# A nanobody against an SprT-like domain-containing protein

The target is an SprT-like domain-containing protein from Acholeplasma laidlawii.

Target sequence: MNNEKIIDIGTQIVSKILDFPIPELYIIEQSKLPNKEITGIYSFGENEIIFNEEWVNRSQWIEVIITVFHEMRHAYQGYCIRTKNRESAETIKAWESEINCYIMPSGKNNGIDDKSYLTQEIEIDAIAFAHWIVKKEFDLKTVIPDLIKKKVNEKIKTFEIIGITQINL

Starting nanobody, numbered sequentially along the chain: QVQLVETGGGLVQPGGSLRLSCTASGFSISKKAMTWYRQAPGKQRELVAVIFTLSELKNYTDSVRGRFTISRDNTKNMVYLQMNSLKPEDTAVYYCNVFQGSSWGQGTQVTVSS

A model of the two together, with the target as the first chain:
């Protein structure tokens, strides 16, 4: 299965679990991106996800799909902010406030070593969600940066509790 | 030992139906995305259908969409493929597997011929 199909499947998985529309998706030549280290990125302003074509073509399927889960979680955060729905007002305000002061990744190692990027709550949420989905859908484990491992694991536990309750209701 | 055993193949006329079954042993399918693949003579093995666990999403290759249905019974550790409106181009050996898995069973032959 090629990685463009993996992107399609990954977006459908998250859209179905979280029940929200898939944003516009683009696969863009690396030479046309502002930074060649970009793999995938969600734009809150444009409500779109952009993938680096060269990265898509060279990467393993699991690396691609976890990135899709991560960016789709950001798309969900944007959806909640625009609709004022699905999450508590406190959560939505916290996400909205952080997006207004958003710290972009350094563009190296997918931000794994980028403390300012990784410690943002919207990034903790997206990383935790992506690891949770990979575990639940495929029974696979992925690497969490040590800097944020405790916060991410705590967030995963909340998804496990909420997920069971929400799915059964 | 992990095993996948496919059954339910046979000879059928165009427009006919078959139901394939896959019995898994040595692991629980409840935690795995499960697939059906097929291989026609002289062709590469291709994905036919996939069923996911948490989302319960089902995805199909375009040539079978609307005719085939993948399903699972986690309590029996079984995966199914209901094949309707069969065409000669559906003739192949059918295999089940874990999503992106590399270990294959014997498969079950489906032959669609007038």
């Amino acid at each position: 299965m090629n990685n463009e199909k993996i992107i399609d499947i990954g977006t459908q998985i998250v859209s179905k679990i979280l029940d929200f529309p898939i944003p516009e998706l683009y696969i863009i030549e690396q030479s046309k991106l502002p930074n060649k280290e970009i793999t995938g990125i969600y734009s809150f302003g444009e409500n779109e996800i952009i993938f680096n074509e060269e990265w898509v073509n060279r990467s393993q399927w699991i690396e691609v799909i976890i990135t899709v889960f991560h960016e789709m979680r950001h798309a969900y955060q944007g959806y909640c902010i625009r609709t004022k729905n699905r999450e508590s007002a406190e959560t939505i305000k916290a996400w909205e406030s952080e997006i207004n002061c958003y710290i972009m990744p350094s563009g190296k190692n997918n931000g794994i070593d980028d403390k300012s990027y990784l410690t943002q709550e919207i990034e903790i949420d997206a990383i935790a969600f992506a690891h949770w989905i990979v575990k639940k859908e495929f029974d696979l484990k992925t690497v969490i940066p040590d800097l944020i491992k405790k916060k991410v694991n705590e967030k995963i536990k909340t998804f496990e509790i909420i997920g069971i309750t929400q799915i059964n209701l | 030992q992990v095993q996948l055993v496919e059954t339910g193949g046979g000879l059928v006329q165009p427009g006919g139906s078959l139901r394939l079954s896959c019995t898994a042993s040595g692991f629980s399918i409840s935690k795995k995305a499960m697939t059906w693949y097929r291989q026609a003579p002289g062709k590469q093995r291709e994905l036919v259908a996939v069923i996911f666990t948490l989302s319960e999403l089902k995805n199909y290759t375009d040539s079978v969409r609307g005719r085939f249905t993948i399903s699972r019974d986690n309590t029996k550790n079984m995966v199914y493929l209901q094949m309707n409106s069969l065409k000669p181009e559906d003739t192949a050996v059918y295999y089940c597997n874990v999503f992106q898995g590399s270990s294959w069973g014997q498969g079950t032959q489906v032959t669609v011929s007038s």

All structures and binding outcomes here are computed predictions, not measurements.

## CDR2 and the target's helices

In terms of binding the target, Phe52Glu/Ser55Ile presumably makes the nanobody far inferior to the starting design, which remains the incumbent. In that design, the binder's Phe52 rests against the target's Ile9, Ile13 and Phe138, while Ser55 hydrogen-bonds to the target's Lys16 and Glu137. The variant cannot be placed reliably on the target. Burying a charge among nonpolar side chains and removing a hydroxyl could each be costly.

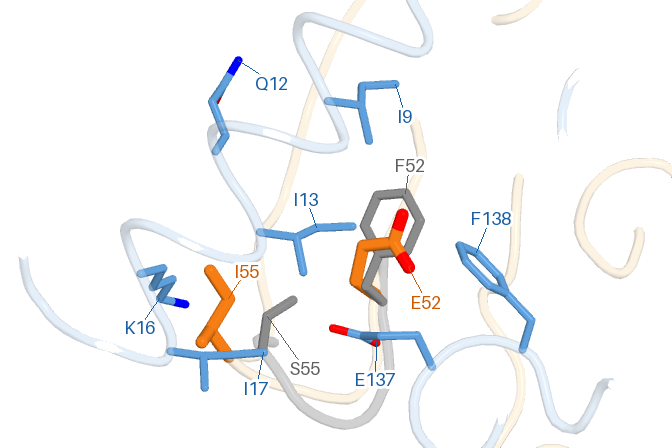
Phe52Glu/Ser55Ile laid onto the earlier pose near target Ile9, Ile13, Glu137 and Phe138, with old side chains gray, new ones orange and target residues blue. Each close-up shows one of several predicted models, with close polar atoms joined by dashes; a bond that most other predictions lack is treated as absent in the text.

The Leu57Glu variant is assessed next, and its predicted binding is much weaker than the incumbent's. Leu57 lies against the target's Gln12, Ile13 and Lys16, and with glutamate no dependable binding mode emerges. Although a nearby lysine might seem to invite an acid, the site appears to need nonpolar contact with Ile13 and the hydrocarbon portions of its neighbors.

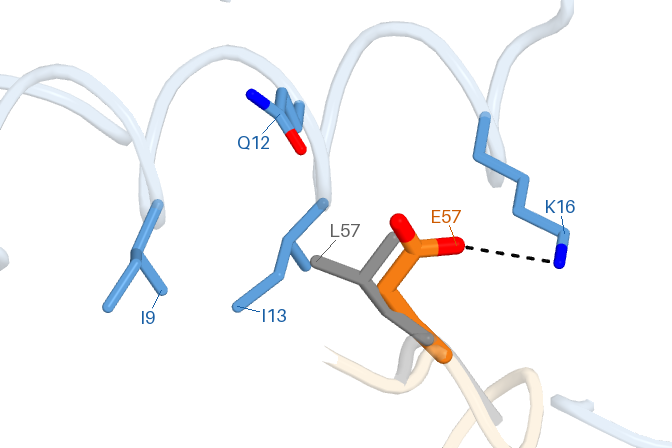
Leu57Glu with target Ile9, Gln12, Ile13 and Lys16.

The binder is changed by Phe52Asn/Leu57Ser, and the computed outcome is a steep decline in binding. The original side chains both cover the target's Ile13, and their smaller, polar replacements yield no credible complex. Neutral polar groups probably cannot supply the lost hydrophobic surface.

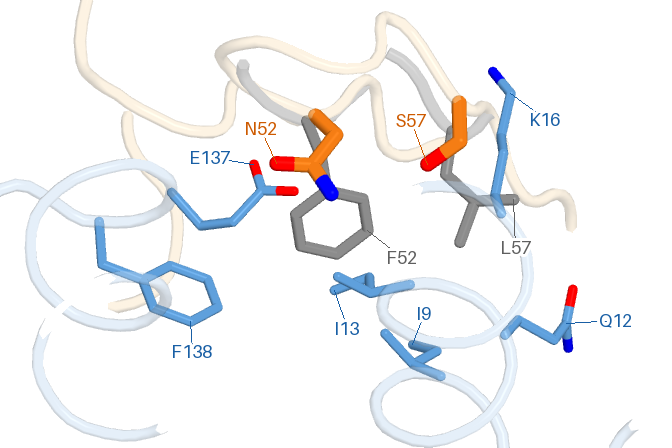
Phe52Asn/Leu57Ser laid onto the earlier pose, with target Ile9, Ile13, Lys16 and Phe138.

In our computations, Phe52Ser/Leu54Arg is predicted to weaken binding greatly. Leu54 sits among the target's Ile17, Trp132, Lys136 and Glu137, and the variant has no trustworthy placement. Arginine could in principle pair with Glu137, but it also brings positive charge toward Lys136, while serine at 52 gives up the ring that meets the target's Phe138. Either substitution could be responsible.

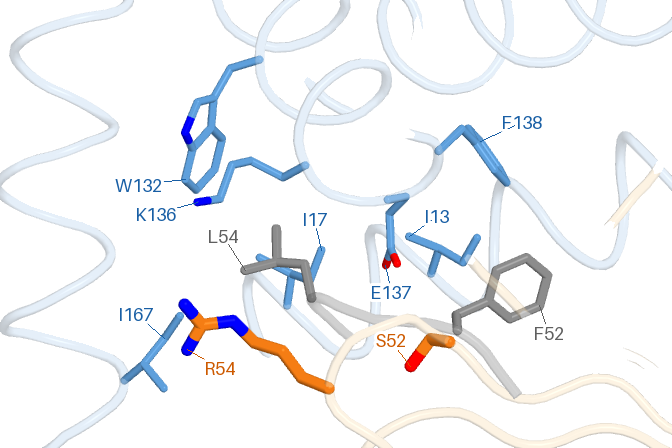
Phe52Ser/Leu54Arg laid onto the earlier pose, with target Ile13, Trp132, Lys136, Glu137 and Phe138.

As a result of Leu54Asn, predicted affinity falls sharply. The position of the binder becomes uncertain, and this time a single substitution suffices. Asparagine is close to leucine in size, which suggests that the pocket beside the target's Ile17 and Trp132 requires nonpolar character as well as bulk.

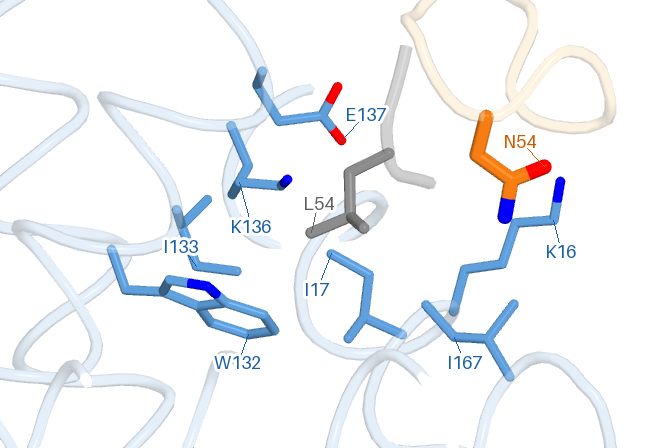
Leu54Asn with target Ile17, Trp132, Ile133, Lys136 and Glu137.

Phe52Asn/Leu57Tyr presumably leaves the nanobody a far poorer binder than the incumbent. The contacts of Phe52 and Leu57 around the target's Ile13 give way to an unresolved binding mode. Tyrosine at 57 does not rescue the loss of the ring at 52, although its own effect cannot be separated.

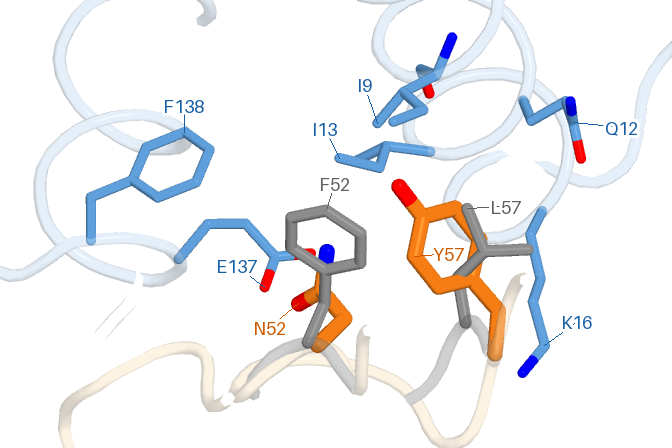
Phe52Asn/Leu57Tyr laid onto the earlier pose, with target Ile9, Gln12, Ile13, Lys16 and Phe138.

For the Ser55Leu variant, modelled binding is weaker than the incumbent's. Ser55 touches the target's Ile13 and Ile17, hydrogen-bonds through its backbone to Lys16 and Glu137, and reaches Glu137 with its hydroxyl. Leucine loses all of this and meets the target's Gln166 instead.

The rest of the binder adjusts: Phe52, Leu57 and Asn59 gain contacts with the target's Glu137, Ile17 and Gln12, respectively. In CDR1, however, Lys31 leaves the target's Asp139, Lys32 loses its salt bridge to that residue, and Ala33 leaves the target's Phe138. Position 55 seems to have room only for a small side chain.

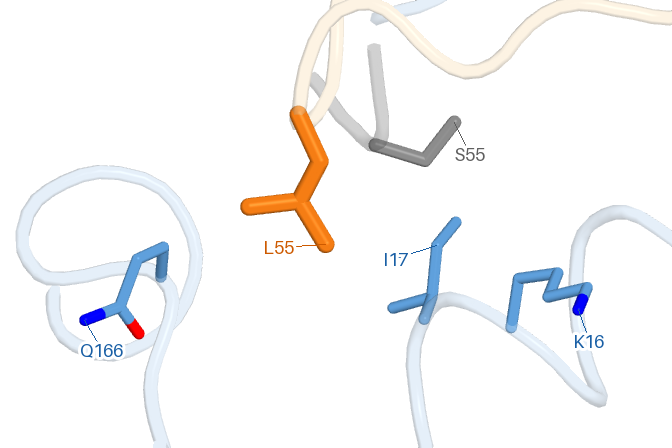
Ser55Leu, with the old binder laid onto the new pose beside target Lys16, Ile17 and Gln166.

With Leu54Val/Leu57Phe, the expected outcome is a large decline in binding. Both positions stay hydrophobic, yet no convincing complex forms in the model. Valine may be too short to reach the target's Ile17 and Trp132, or phenylalanine may fit poorly between its Gln12 and Lys16. Hydrophobicity alone appears insufficient, and the starting design is still the incumbent.

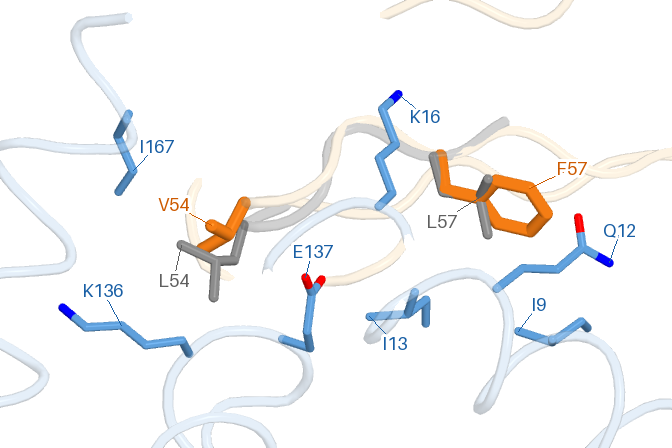
Leu54Val/Leu57Phe with target Gln12, Ile13, Lys16, Lys136 and Glu137.

## The surface from target Lys136 to Asp139

Thr53Ala is predicted to strengthen binding, and this variant becomes the incumbent. The Thr53 side chain hydrogen-bonds to the backbone of the target's Lys136 and Glu137, and to the Glu137 side chain. Alanine gives up those bonds, but keeps the bond from its own backbone to Glu137 and nestles against that residue.

A tally of hydrogen bonds would point the other way. One interpretation is that the hydroxyl's bonds do not repay the cost of stripping away its water, while the smaller methyl group lets the loop settle more comfortably.

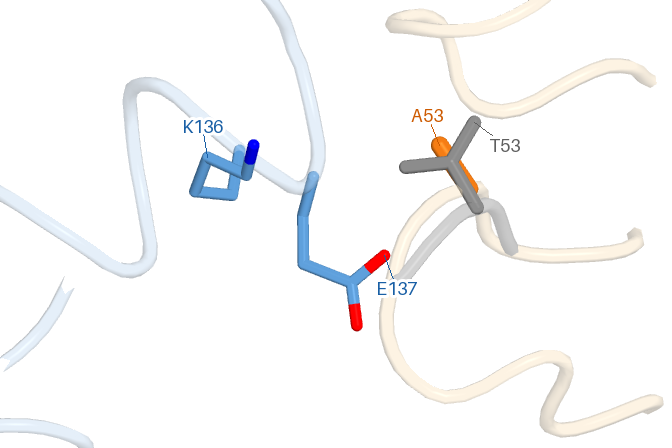
Thr53Ala with target Lys136 and Glu137.

As a result of Lys31Ser/Leu54Phe, predicted affinity increases, and both substitutions join Ala53 in the incumbent. Ser31 retains a backbone-to-backbone hydrogen bond with the target's Asp139 but drops lysine's additional contact there. Phe54 preserves the backbone bond to the target's Glu137 and the contacts with Ile17, Trp132, Lys136 and Glu137. It also reaches Ile133, while a contact that leucine makes with Ile167 is absent in this model. Fuller occupation of the hydrophobic pocket is a plausible explanation, though Ser31 may contribute.

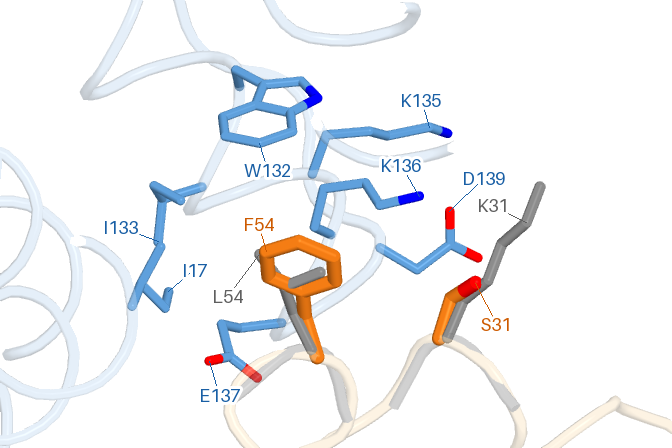
Lys31Ser/Leu54Phe with target Ile17, Trp132, Ile133, Glu137 and Asp139.

## The Lys5 edge and the Trp132 pocket of the target

Ile29Val/Asn59His presumably makes the binder superior to the incumbent, and both substitutions are carried forward. Neither residue at position 29 contacts the target consistently. In the preceding design Asn59 touches the target's Ile9, whereas His59 spans Ile9 and Lys5. The binder's Arg65 also ceases to lie near the like-charged Lys5. Broader contact and less repulsion could account for the gain, but an indirect effect of Val29 remains possible.

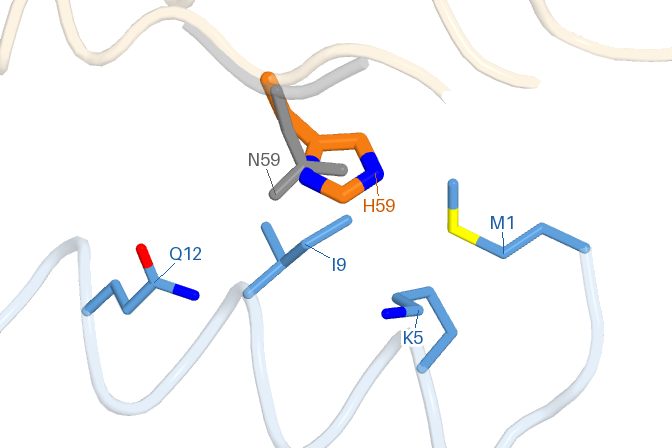
Asn59His with target Met1, Lys5, Ile9 and Gln12.

The Phe54Leu/His59Asn variant has weaker predicted binding than the incumbent and is set aside. Leu54 keeps most of the pocket contacts, including the target's Ile167, which Phe54 also reaches in this comparison, but it loses Ile133. Asn59 keeps the target's Ile9 and loses Lys5. The result supports the two rings as a pair, without showing which matters more.

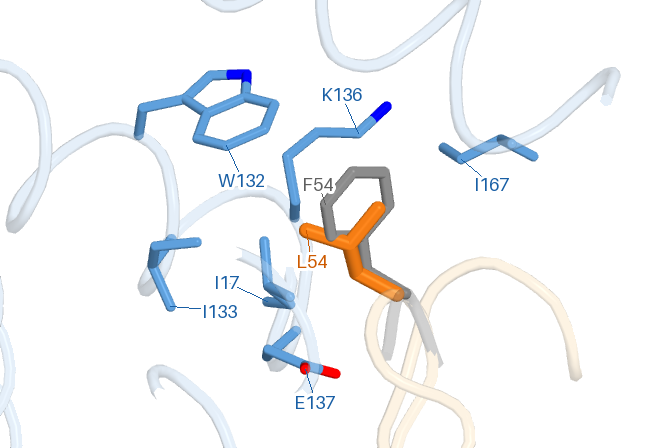
Phe54Leu with target Ile17, Trp132, Ile133 and Ile167.

The change Phe54Asn/Leu57Met brings a large computed decline in binding. Asn54 retains only contact with the target's Lys136 and the backbone bond to Glu137, vacating the nonpolar part of the pocket. Met57 trades the target's Gln12 for Ile17. The binder's Ser55 and Glu56 lose their backbone bonds to the target's Lys16, and Ser55 also leaves Ile17.

New contacts from the binder's His59, Phe99 and Gln100 to the target's Gln12, Ile9 and Met1, respectively, do not compensate. Since asparagine at 54 is damaging alone in the starting design, it is the likelier cause.

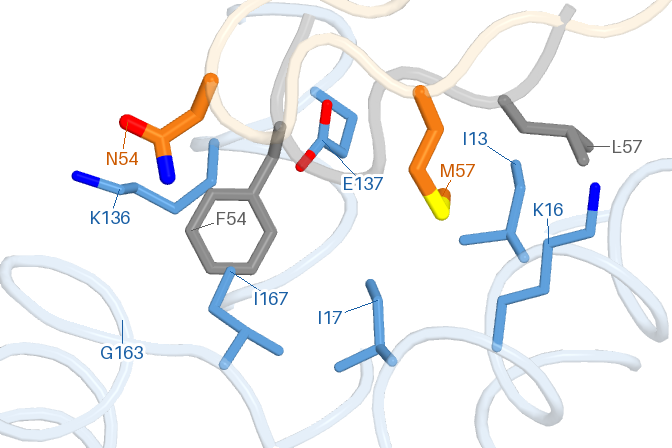
Phe54Asn/Leu57Met with target Ile13, Lys16, Ile17, Lys136 and Ile167.

## CDR1 and CDR2 around target Phe138

In our computations, Ser31Lys/Ala53Thr is predicted to weaken binding, so the incumbent stands. Either residue at 31 only grazes the target in these models. Thr53 regains its hydrogen bonds to the target's Lys136 and Glu137, and Phe52 gains contact with Glu137. Meanwhile, the binder loses the Lys32 salt bridge to Asp139, the Ala33 backbone bond to Glu137 and the Glu56 backbone bond to Lys16. This fits the idea that threonine bonds locally at its neighbors' expense, although Lys31 may share the responsibility.

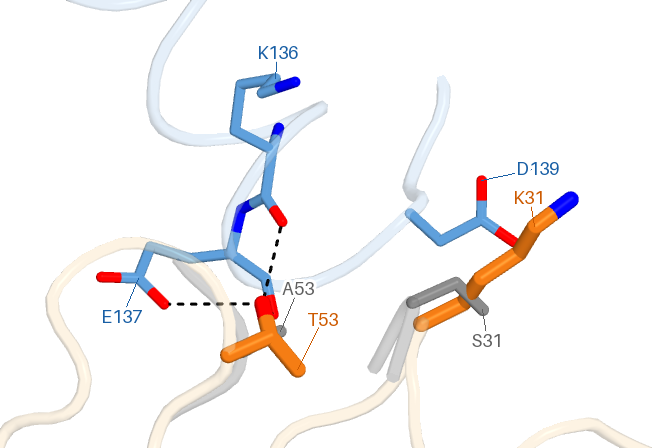
Ser31Lys/Ala53Thr with target Lys136, Glu137 and Asp139.

As a result of Ser31Thr/Phe52Tyr, predicted affinity drops steeply, and neither substitution is kept. Thr31 rests against the target's Asp139, which serine only brushes. Tyr52 meets the same target residues as phenylalanine, namely Ile9, Ile13 and Phe138, and the binder's Glu56 loses its backbone bond to Lys16. These modest changes do not explain so large a decline, though an added hydroxyl in a nonpolar site may be unfavorable.

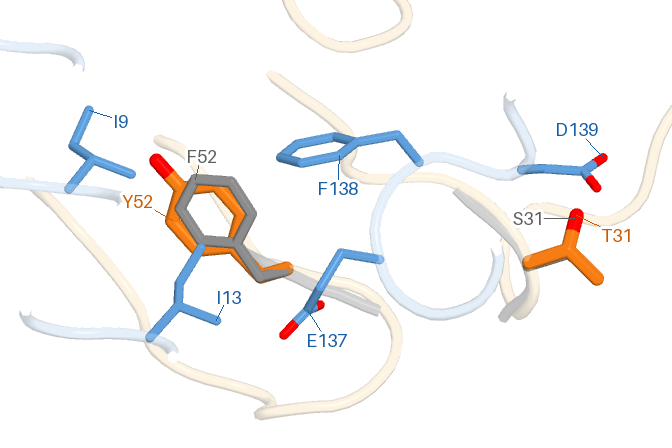
Ser31Thr/Phe52Tyr with target Ile9, Ile13, Phe138 and Asp139.

## What the target asks of a binder

The best design overall carries Ile29Val/Lys31Ser/Thr53Ala/Leu54Phe/Asn59His. Its interface is modelled with confidence, and its predicted binding is far stronger than that of the starting nanobody.

Final sequence: QVQLVETGGGLVQPGGSLRLSCTASGFSVSSKAMTWYRQAPGKQRELVAVIFAFSELKHYTDSVRGRFTISRDNTKNMVYLQMNSLKPEDTAVYYCNVFQGSSWGQGTQVTVSS

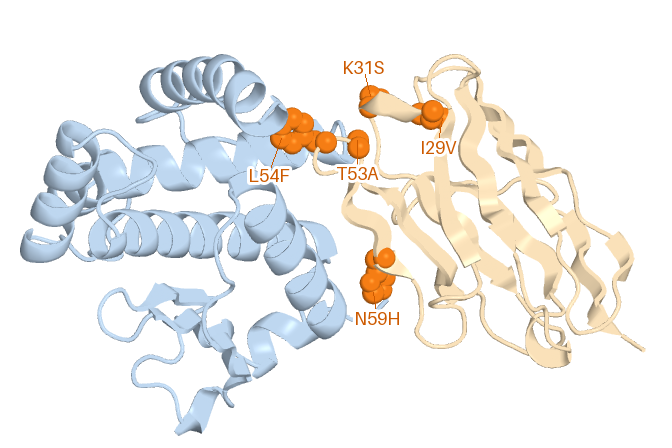
The final complex, with the target pale blue, the binder pale orange and side chains that differ from the start shown as orange spheres.

The predictions favor a CDR2 that covers the target's helical surface with well-fitted hydrophobic side chains. These are Phe52 against Ile9, Ile13 and Phe138, Phe54 in the pocket lined by Ile17, Trp132, Ile133 and Ile167, and Leu57 across Gln12, Ile13 and Lys16. Every variant that replaces Phe52 fares much worse, though each also carries another substitution.

Between these side chains, the models prefer small residues, Ala53 and Ser55, within a loop whose backbone hydrogen-bonds to the target's Lys16 and Glu137. His59 appears to suit the edge at Lys5 and Ile9, while Val29 and Ser31 have no separately established benefit. The design also retains the Lys32 salt bridge to the target's Asp139 and the Phe99 contacts with its Met1, Ile6, Trp61 and Phe138, although neither binder position is varied.

The predictions argue against polar or charged side chains at binder positions 52, 54 and 57, against bulk at 55, and against a threonine at 53 whose extra hydrogen bonds may compromise the fit of the surrounding loops.